# Reading a nanobody interface with an ArpU family regulator

The target is an ArpU family transcriptional regulator from Weissella, possibly a single domain of it.

Target sequence: MVLLDTDKRVLNRRATIANVREFFEKEWPTIRAQARVSWAGTKSPVISGMPRASMVGNANDDKFSAHAQATKWVDGVIQACQGMTQLHRHFLELRYFKDMEWLDIEALTDYSTRRGEQIINEAFVMFAYGFIDTYDFRVWR

Starting nanobody, numbered sequentially along the chain: QVQLVETGGGLVQPGGSLRLSCTASGFTFSDRLMTWYRQAPGKQRELVAVIYIDDGRTNYTDSVRGRFTISRDNTKNMVYLQMNSLKPEDTAVYYCNVEFSLSWGQGTQVTVSS

Modelled complex:
Amino acid sequence: MVLLDTDKRVLNRRATIANVREFFEKEWPTIRAQARVSWAGTKSPVISGMPRASMVGNANDDKFSAHAQATKWVDGVIQACQGMTQLHRHFLELRYFKDMEWLDIEALTDYSTRRGEQIINEAFVMFAYGFIDTYDFRVWR
Amino acid sequence: QVQLVETGGGLVQPGGSLRLSCTASGFTFSDRLMTWYRQAPGKQRELVAVIYIDDGRTNYTDSVRGRFTISRDNTKNMVYLQMNSLKPEDTAVYYCNVEFSLSWGQGTQVTVSS
């Protein structure tokens, strides 16, 4: 990487990892849920007596816009994850896409939880660099 | 967009066999880890089997190890689950899934009658 040639800042690795971890633990579950929301006339047919609140505001427009925004974030997350080695992608997949507990990850992969956490930390740094077109989680010293 | 279609389920007697198929589209199939999950009534969806990219390694949850075999055909964009020695406890809707997918197909029902 040519960061030192074009950028004199030194990455604060620990703080960058902390930012990415907070995102995957606190924001990612909501974002992926919003991206999965299916909305269209085919899923919830209009019934006589539809609540007036759902007819008054911009509820459909707001739901559609939030879904579209969440979909864009999901696409960015997936793209950043796909740019990693298979090992790093695999651990992110199991832990944050499939919500697997460490005991099951150990059994499936034959890696210890300690080694798996190290792999996740490496992946978080890679993620921070691969995700900059969507959001910059990097912290500089 | 990722699309996954599971087929091959059915009613089978204990000790019998079934072969499930999953047709995948909307992504580069050969670059992605593939999995099978299942969900019994009233229970959470659980991992059944995984097939890796690099060396074609497979792994299984303990309850199916030795009885189920996952395989893939990258030329046809398909993943399979061969299920032998079926037990009533294997009764569930079976789903295939792809690395990083947040959506699920319709699944295929497997029923093992005692």
């Amino acid at each position: 990487m040519v960061l030192l040639d074009t950028d004199k800042r030194v990455l604060n690795r620990r703080a960058t990892i902390a930012n990415v971890r907070e995102f995957f633990e606190k924001e990612w579950p909501t974002i992926r849920a919003q991206a999965r929301v299916s909305w269209a006339g085919t899923k919830s047919p209009v019934i006589s007596g539809m609540p007036r609140a759902s007819m008054v505001g911009n509820a459909n427009d707001d739901k559609f816009s939030a879904h579209a925004q969440a979909t864009k974030w999901v696409d960015g997350v997936i793209q950043a994850c796909q740019g990693m080695t298979q090992l790093h992608r695999h651990f992110l997949e199991l832990r944050y896409f499939k919500d697997m507990e460490w005991l099951d990850i150990e059994a499936l992969t034959d890696y210890s939880t300690r080694r798996g956490e190290q792999i996740i930390n490496e992946a978080f740094v890679m993620f921070a660099y691969g995700f900059i077109d969507t959001y910059d989680f990097r912290v500089w010293r | 967009q990722v699309q996954l279609v599971e087929t091959g389920g059915g009613l089978v007697q204990p000790g019998g066999s079934l072969r499930l198929s999953c047709t995948a589209s909307g992504f580069t199939f050969s670059d992605r880890l593939m999995t099978w999950y299942r969900q019994a009534p009233g229970k959470q969806r659980e991992l059944v089997a995984v097939i890796y990219i690099d060396d074609g390694r497979t792994n299984y949850t303990d309850s199916v190890r030795g009885r189920f075999t996952i395989s893939r055909d990258n030329t046809k964009n398909m993943v399979y689950l061969q299920m032998n020695s079926l037990k009533p406890e294997d009764t569930a809707v079976y789903y295939c899934n792809v690395e990083f997918s947040l959506s699920w197909g319709q699944g295929t029902q497997v029923t093992v009658s005692s």

All structures and binding effects described here come from computation rather than experiment.

## The three CDRs and the target's helices

Round 1 changes the binder's Leu33 to Ile in CDR1, where leucine rests against the target's His90. In silico, the variant's affinity improves over the starting design, and it becomes the running best. Ile33 keeps His90 and also reaches the target's Gln86. Branching closer to the backbone may suit this stretch of helix.

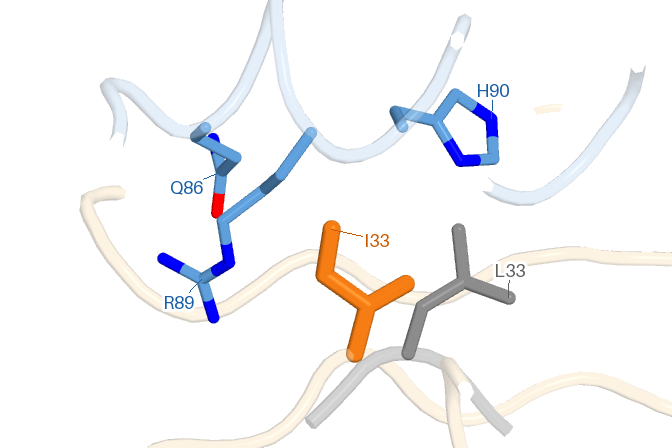
Leu33 to Ile beside the target's Gln86, Arg89 and His90, with the old side chain gray, the new one orange and target residues blue. Each close-up shows one of several predicted models, with close polar atoms joined by dashes; the text counts only contacts that most of the models share.

Round 2 changes Phe100 to Lys and Ser101 to Glu in CDR3. The phenylalanine sits among the target's Ile78, Cys81, Gln82, Arg89, Glu93 and Phe97, while the serine makes a backbone hydrogen bond to the target's Lys98. Predicted binding is severely impaired, and the pair is dropped. The variant cannot be placed reliably on the target. A charge in the partly hydrophobic phenylalanine site is a plausible cause, but the mutations are not separated here.

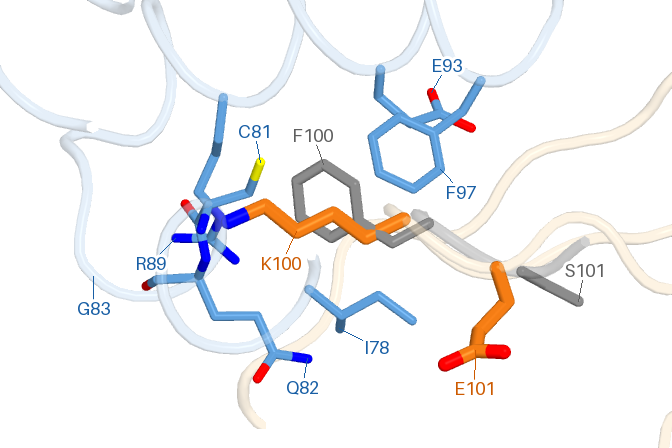
Phe100 to Lys and Ser101 to Glu, overlaid on the earlier pose, with target residues including Ile78, Cys81 and Phe97.

Round 3 changes Asn59 to Asp in CDR2, where the asparagine hydrogen-bonds to the backbone of the target's Leu108. The mutation is a large predicted loss for binding and is discarded. Again, no dependable pose emerges. Aspartate has nearly the same shape but cannot donate a hydrogen bond, and its charge is probably unwelcome beside a leucine.

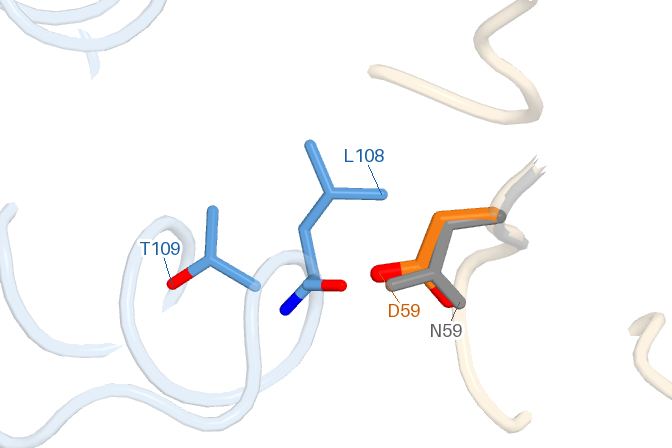
Asn59 to Asp, overlaid on the earlier pose, near the target's Leu108 and Thr109.

Round 4 changes Arg32 to Trp and Phe100 to Leu. The arginine only grazes the target's Gln82 and Arg89, while the phenylalanine occupies the site seen in round 2. Swapped into the running best, the pair impairs modelled binding and is not kept. Trp32 lies against Gln82 and Arg89, and Leu100 holds much of the site but loses Ile78 and Gln82. Leucine may underfill the space, although the tryptophan could also contribute.

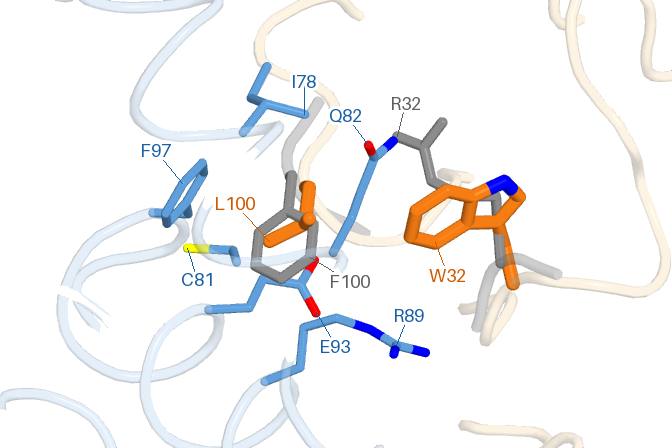
Phe100 to Leu and Arg32 to Trp, with target residues including Ile78, Gln82, Arg89 and Phe97.

## CDR2 and the neighboring CDR3 site

Round 5 changes Asp54 to Tyr and Asn59 to Ala. The aspartate makes a backbone hydrogen bond to the target's Gln86, and the asparagine bonds to the backbone of the target's Leu108. Predicted affinity is compromised, so the running best stands. Both hydrogen bonds give way to simple packing, and the binder's Ile53 loses its own backbone bond to Gln86. These losses could explain the decline, but neither mutation is isolated.

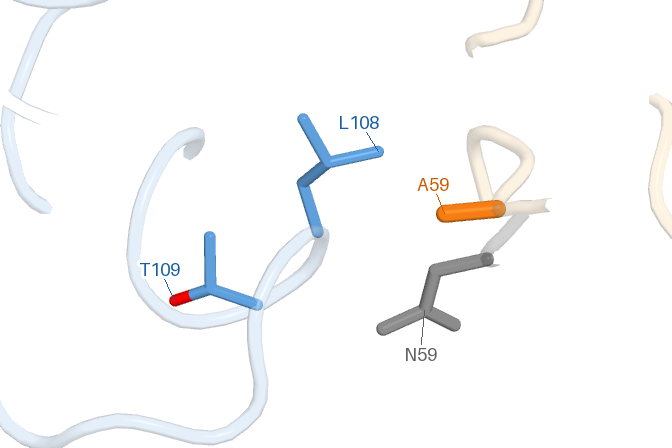
Asn59 to Ala beside the target's Leu108 and Thr109.

Round 6 changes Tyr52 to Thr. The tyrosine leans on the target's Gln86 and His90 and hydrogen-bonds to the histidine. Computed affinity declines sharply relative to the running best, and the tyrosine stays. Thr52 makes no lasting contact with the target, and the binder's Ile33 loses touch with Gln86. Threonine retains a hydroxyl but seems too short to deliver it, and it has no ring for packing.

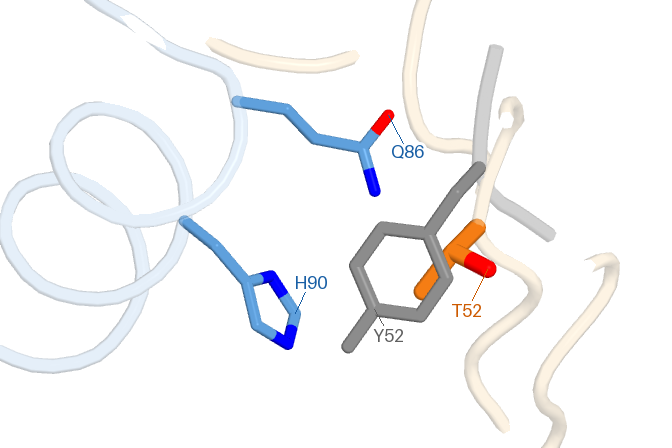
Tyr52 to Thr beside the target's Gln86 and His90.

Round 7 changes Phe100 to Thr, alone, in the site lined by the target's Ile78, Cys81 and Phe97. Binding-wise, the variant is predicted to be heavily impaired, and it is set aside. Thr100 hydrogen-bonds to the target's Gln82 but otherwise touches only Phe97. A new polar bond apparently cannot repay so much lost packing, a reading consistent with the lysine and leucine variants.

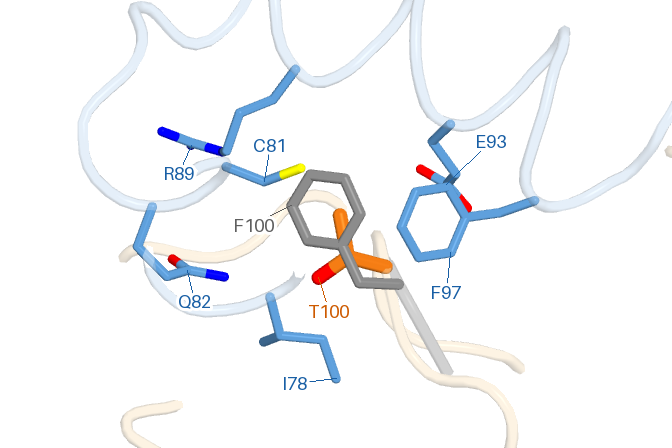
Phe100 to Thr among the target's Ile78, Cys81, Gln82, Arg89, Glu93 and Phe97.

Round 8 changes Ile53 to Val and Ser101 to Glu. These residues make backbone hydrogen bonds to the target's Gln86 and Lys98, respectively. The pair is a predicted gain for binding, and both mutations enter the running best. Both bonds persist. Elsewhere, the binder's Glu99 settles against the target's Arg89, while its Asp31 loses a backbone bond to that arginine. The contacts do not clearly explain the gain or credit either mutation. Still, Glu101 is tolerated here, which points toward Lys100 as the trouble in round 2.

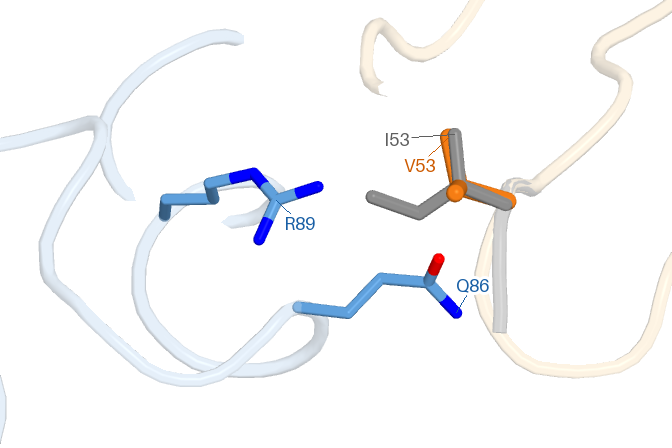
Ile53 to Val near the target's Gln86 and Arg89.

## The surface from Gln86 to Leu108

Round 9 changes Ile33 to Val and Asn59 to Ser. The isoleucine touches the target's Gln86 and His90, and in the current model the asparagine lies against the target's Leu108. Together, the changes greatly weaken modelled binding, and neither is carried forward. Val33 retains Gln86 but no longer reaches His90, while Ser59 still meets Leu108. Shrinking both side chains may loosen the fit, though their separate shares are unknown.

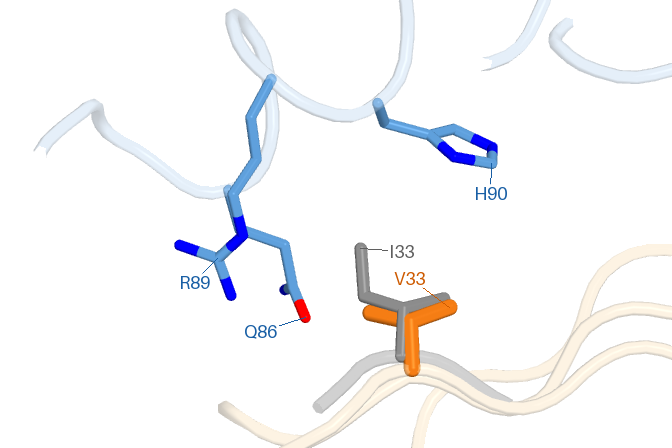
Ile33 to Val beside the target's Gln86, Arg89 and His90.

Round 10 changes Val53 to Thr and Asp54 to Thr. Both original residues make backbone hydrogen bonds to the target's Gln86, and the aspartate also rests against it. Predicted affinity is badly compromised, and the running best is retained. The backbone bonds survive and Thr53 adds a further hydrogen bond to Gln86, but Thr54 lacks the aspartate's packing. These small differences hardly explain so large a drop. An extra hydrogen bond evidently does not guarantee a better prediction.

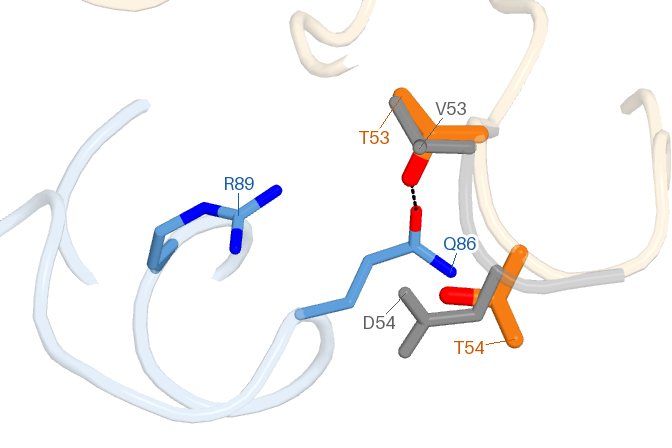
Val53 to Thr and Asp54 to Thr near the target's Gln86 and Arg89.

Round 11 changes Asn59 to Phe, replacing a side chain that contacts the target's Leu108. In silico, affinity improves, and the variant becomes the running best. Phe59 spans the target's His90, Leu108 and Thr109. The binder's Val50 also gains contact with His90 and its Asp31 regains the bond to the target's Arg89, although some CDR3 contacts disappear. This patch seems to reward broad nonpolar coverage, which aspartate, alanine and serine cannot supply.

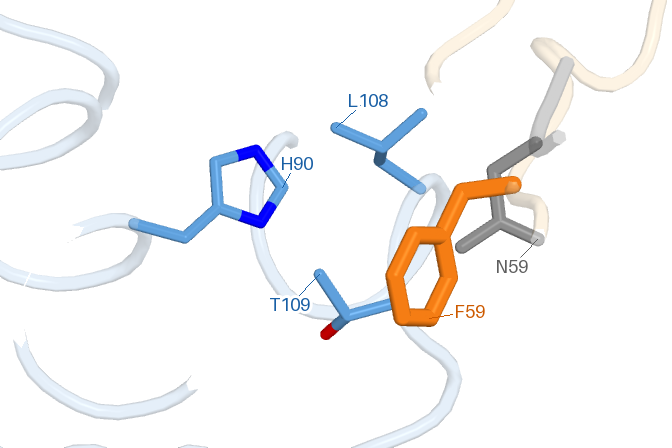
Asn59 to Phe against the target's His90, Leu108 and Thr109.

Round 12 changes Ile33 to Trp, where isoleucine fits against the target's Gln86 and His90. Predicted binding is severely impaired, so the isoleucine remains. The modelling finds no trustworthy arrangement for this complex. The indole is probably too bulky for a position that, judging from leucine, isoleucine and valine, is sensitive to size and shape.

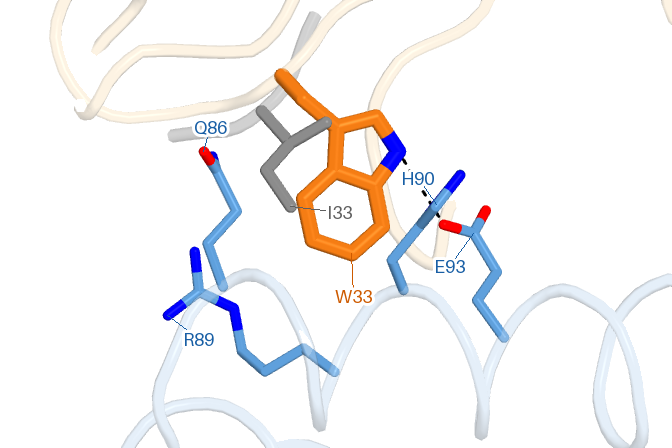
Ile33 to Trp with the target's Gln86, Arg89, His90 and Glu93.

## The CDR2 turn and position 101

Round 13 changes Val53 to Phe. The valine's contact is a backbone hydrogen bond to the target's Gln86. The mutation is a predicted loss for binding and is not adopted. Phe53 keeps the bond and adds packing against the target's Gln86 and Arg89, but the pose shifts and the binder's Glu99 stops nestling against Arg89. The ring may win its contacts at the expense of the wider fit.

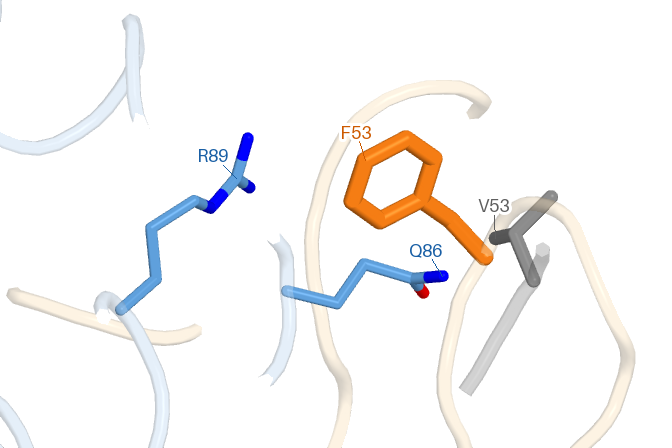
Val53 to Phe near the target's Gln86 and Arg89.

Round 14 changes Glu101 to Leu. In the current model, the glutamate merely brushes the target's Trp39. Placed in the running best, leucine weakens computed binding, and the glutamate is kept. Leu101 makes a backbone hydrogen bond to the target's Lys98, so lost contacts do not account for the result. A lightly engaged position may simply prefer a polar side chain.

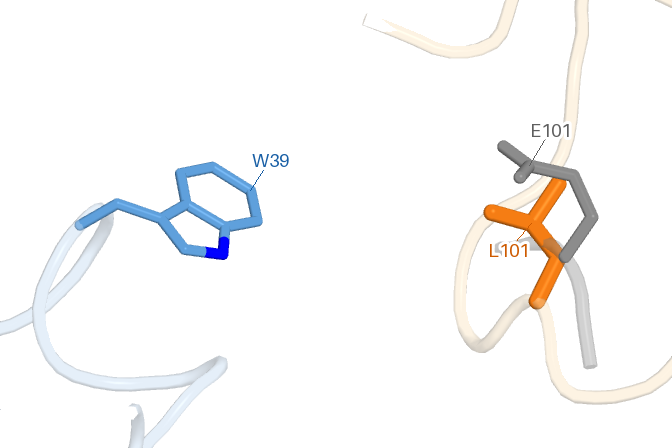
Glu101 to Leu near the target's Trp39.

Round 15 changes Asp54 to Tyr, this time alone. The aspartate lies against the target's Gln86 and makes a backbone hydrogen bond to it. Predicted affinity is strongly compromised, and the mutation is dropped. The pose shifts, Tyr54 only skims Gln86, and the binder's Val53 loses its backbone bond to that residue. As in round 5, tyrosine here accompanies the loss of both backbone bonds, suggesting that it disturbs how the turn sits.

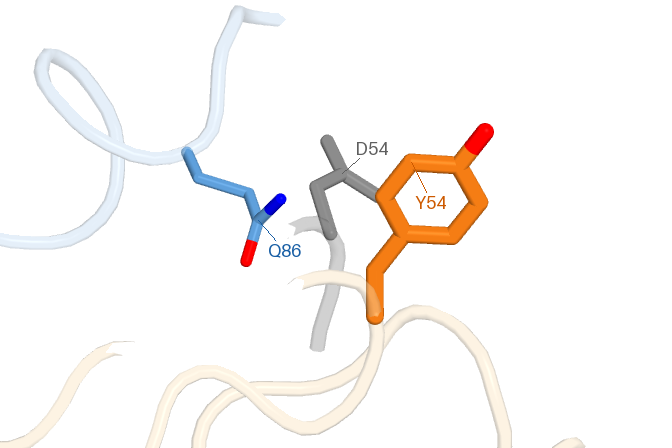
Asp54 to Tyr beside the target's Gln86, with the earlier binder overlaid on the new pose.

## The assembled interface

The best design overall comes from round 11 and carries Leu33 to Ile, Ile53 to Val, Asn59 to Phe and Ser101 to Glu. Its predicted binding is far better than that of the starting nanobody, and its interface is modelled with confidence.

Final sequence: QVQLVETGGGLVQPGGSLRLSCTASGFTFSDRIMTWYRQAPGKQRELVAVIYVDDGRTFYTDSVRGRFTISRDNTKNMVYLQMNSLKPEDTAVYYCNVEFELSWGQGTQVTVSS

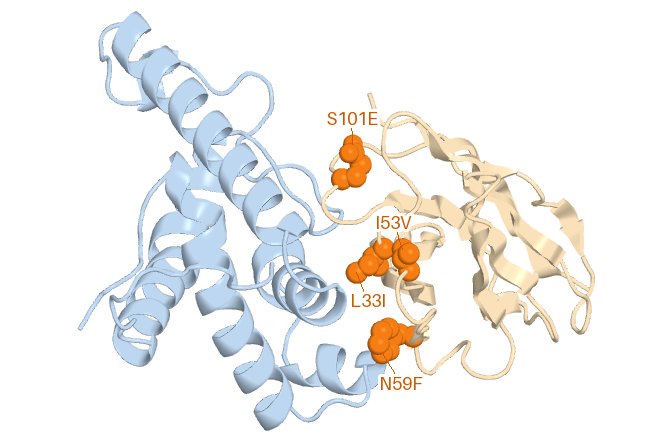
The whole final complex, with the target pale blue, the binder pale orange and the side chains that differ from the start as orange spheres.

The predictions favor a binder with aromatic side chains at distinct sites. Phe100 fills the space among the target's Ile78, Cys81 and Phe97, Tyr52 packs against and hydrogen-bonds to the target's His90, and Phe59 covers the target's Leu108 and Thr109. Between them, binder position 33 does best with a medium, branched, nonpolar residue, isoleucine.

Around the target's Gln86, the models favor the compact Val53 and Asp54, which hold it through backbone hydrogen bonds. Glutamate is preferred to leucine at binder position 101. The binder's Glu99 forms a salt bridge with the target's Arg89, though no round tests its importance.

The predictions argue against shrinking the aromatics at binder positions 52 and 100, placing aspartate at 59 or, probably, lysine at 100, and adding large rings at 33, 53 or 54.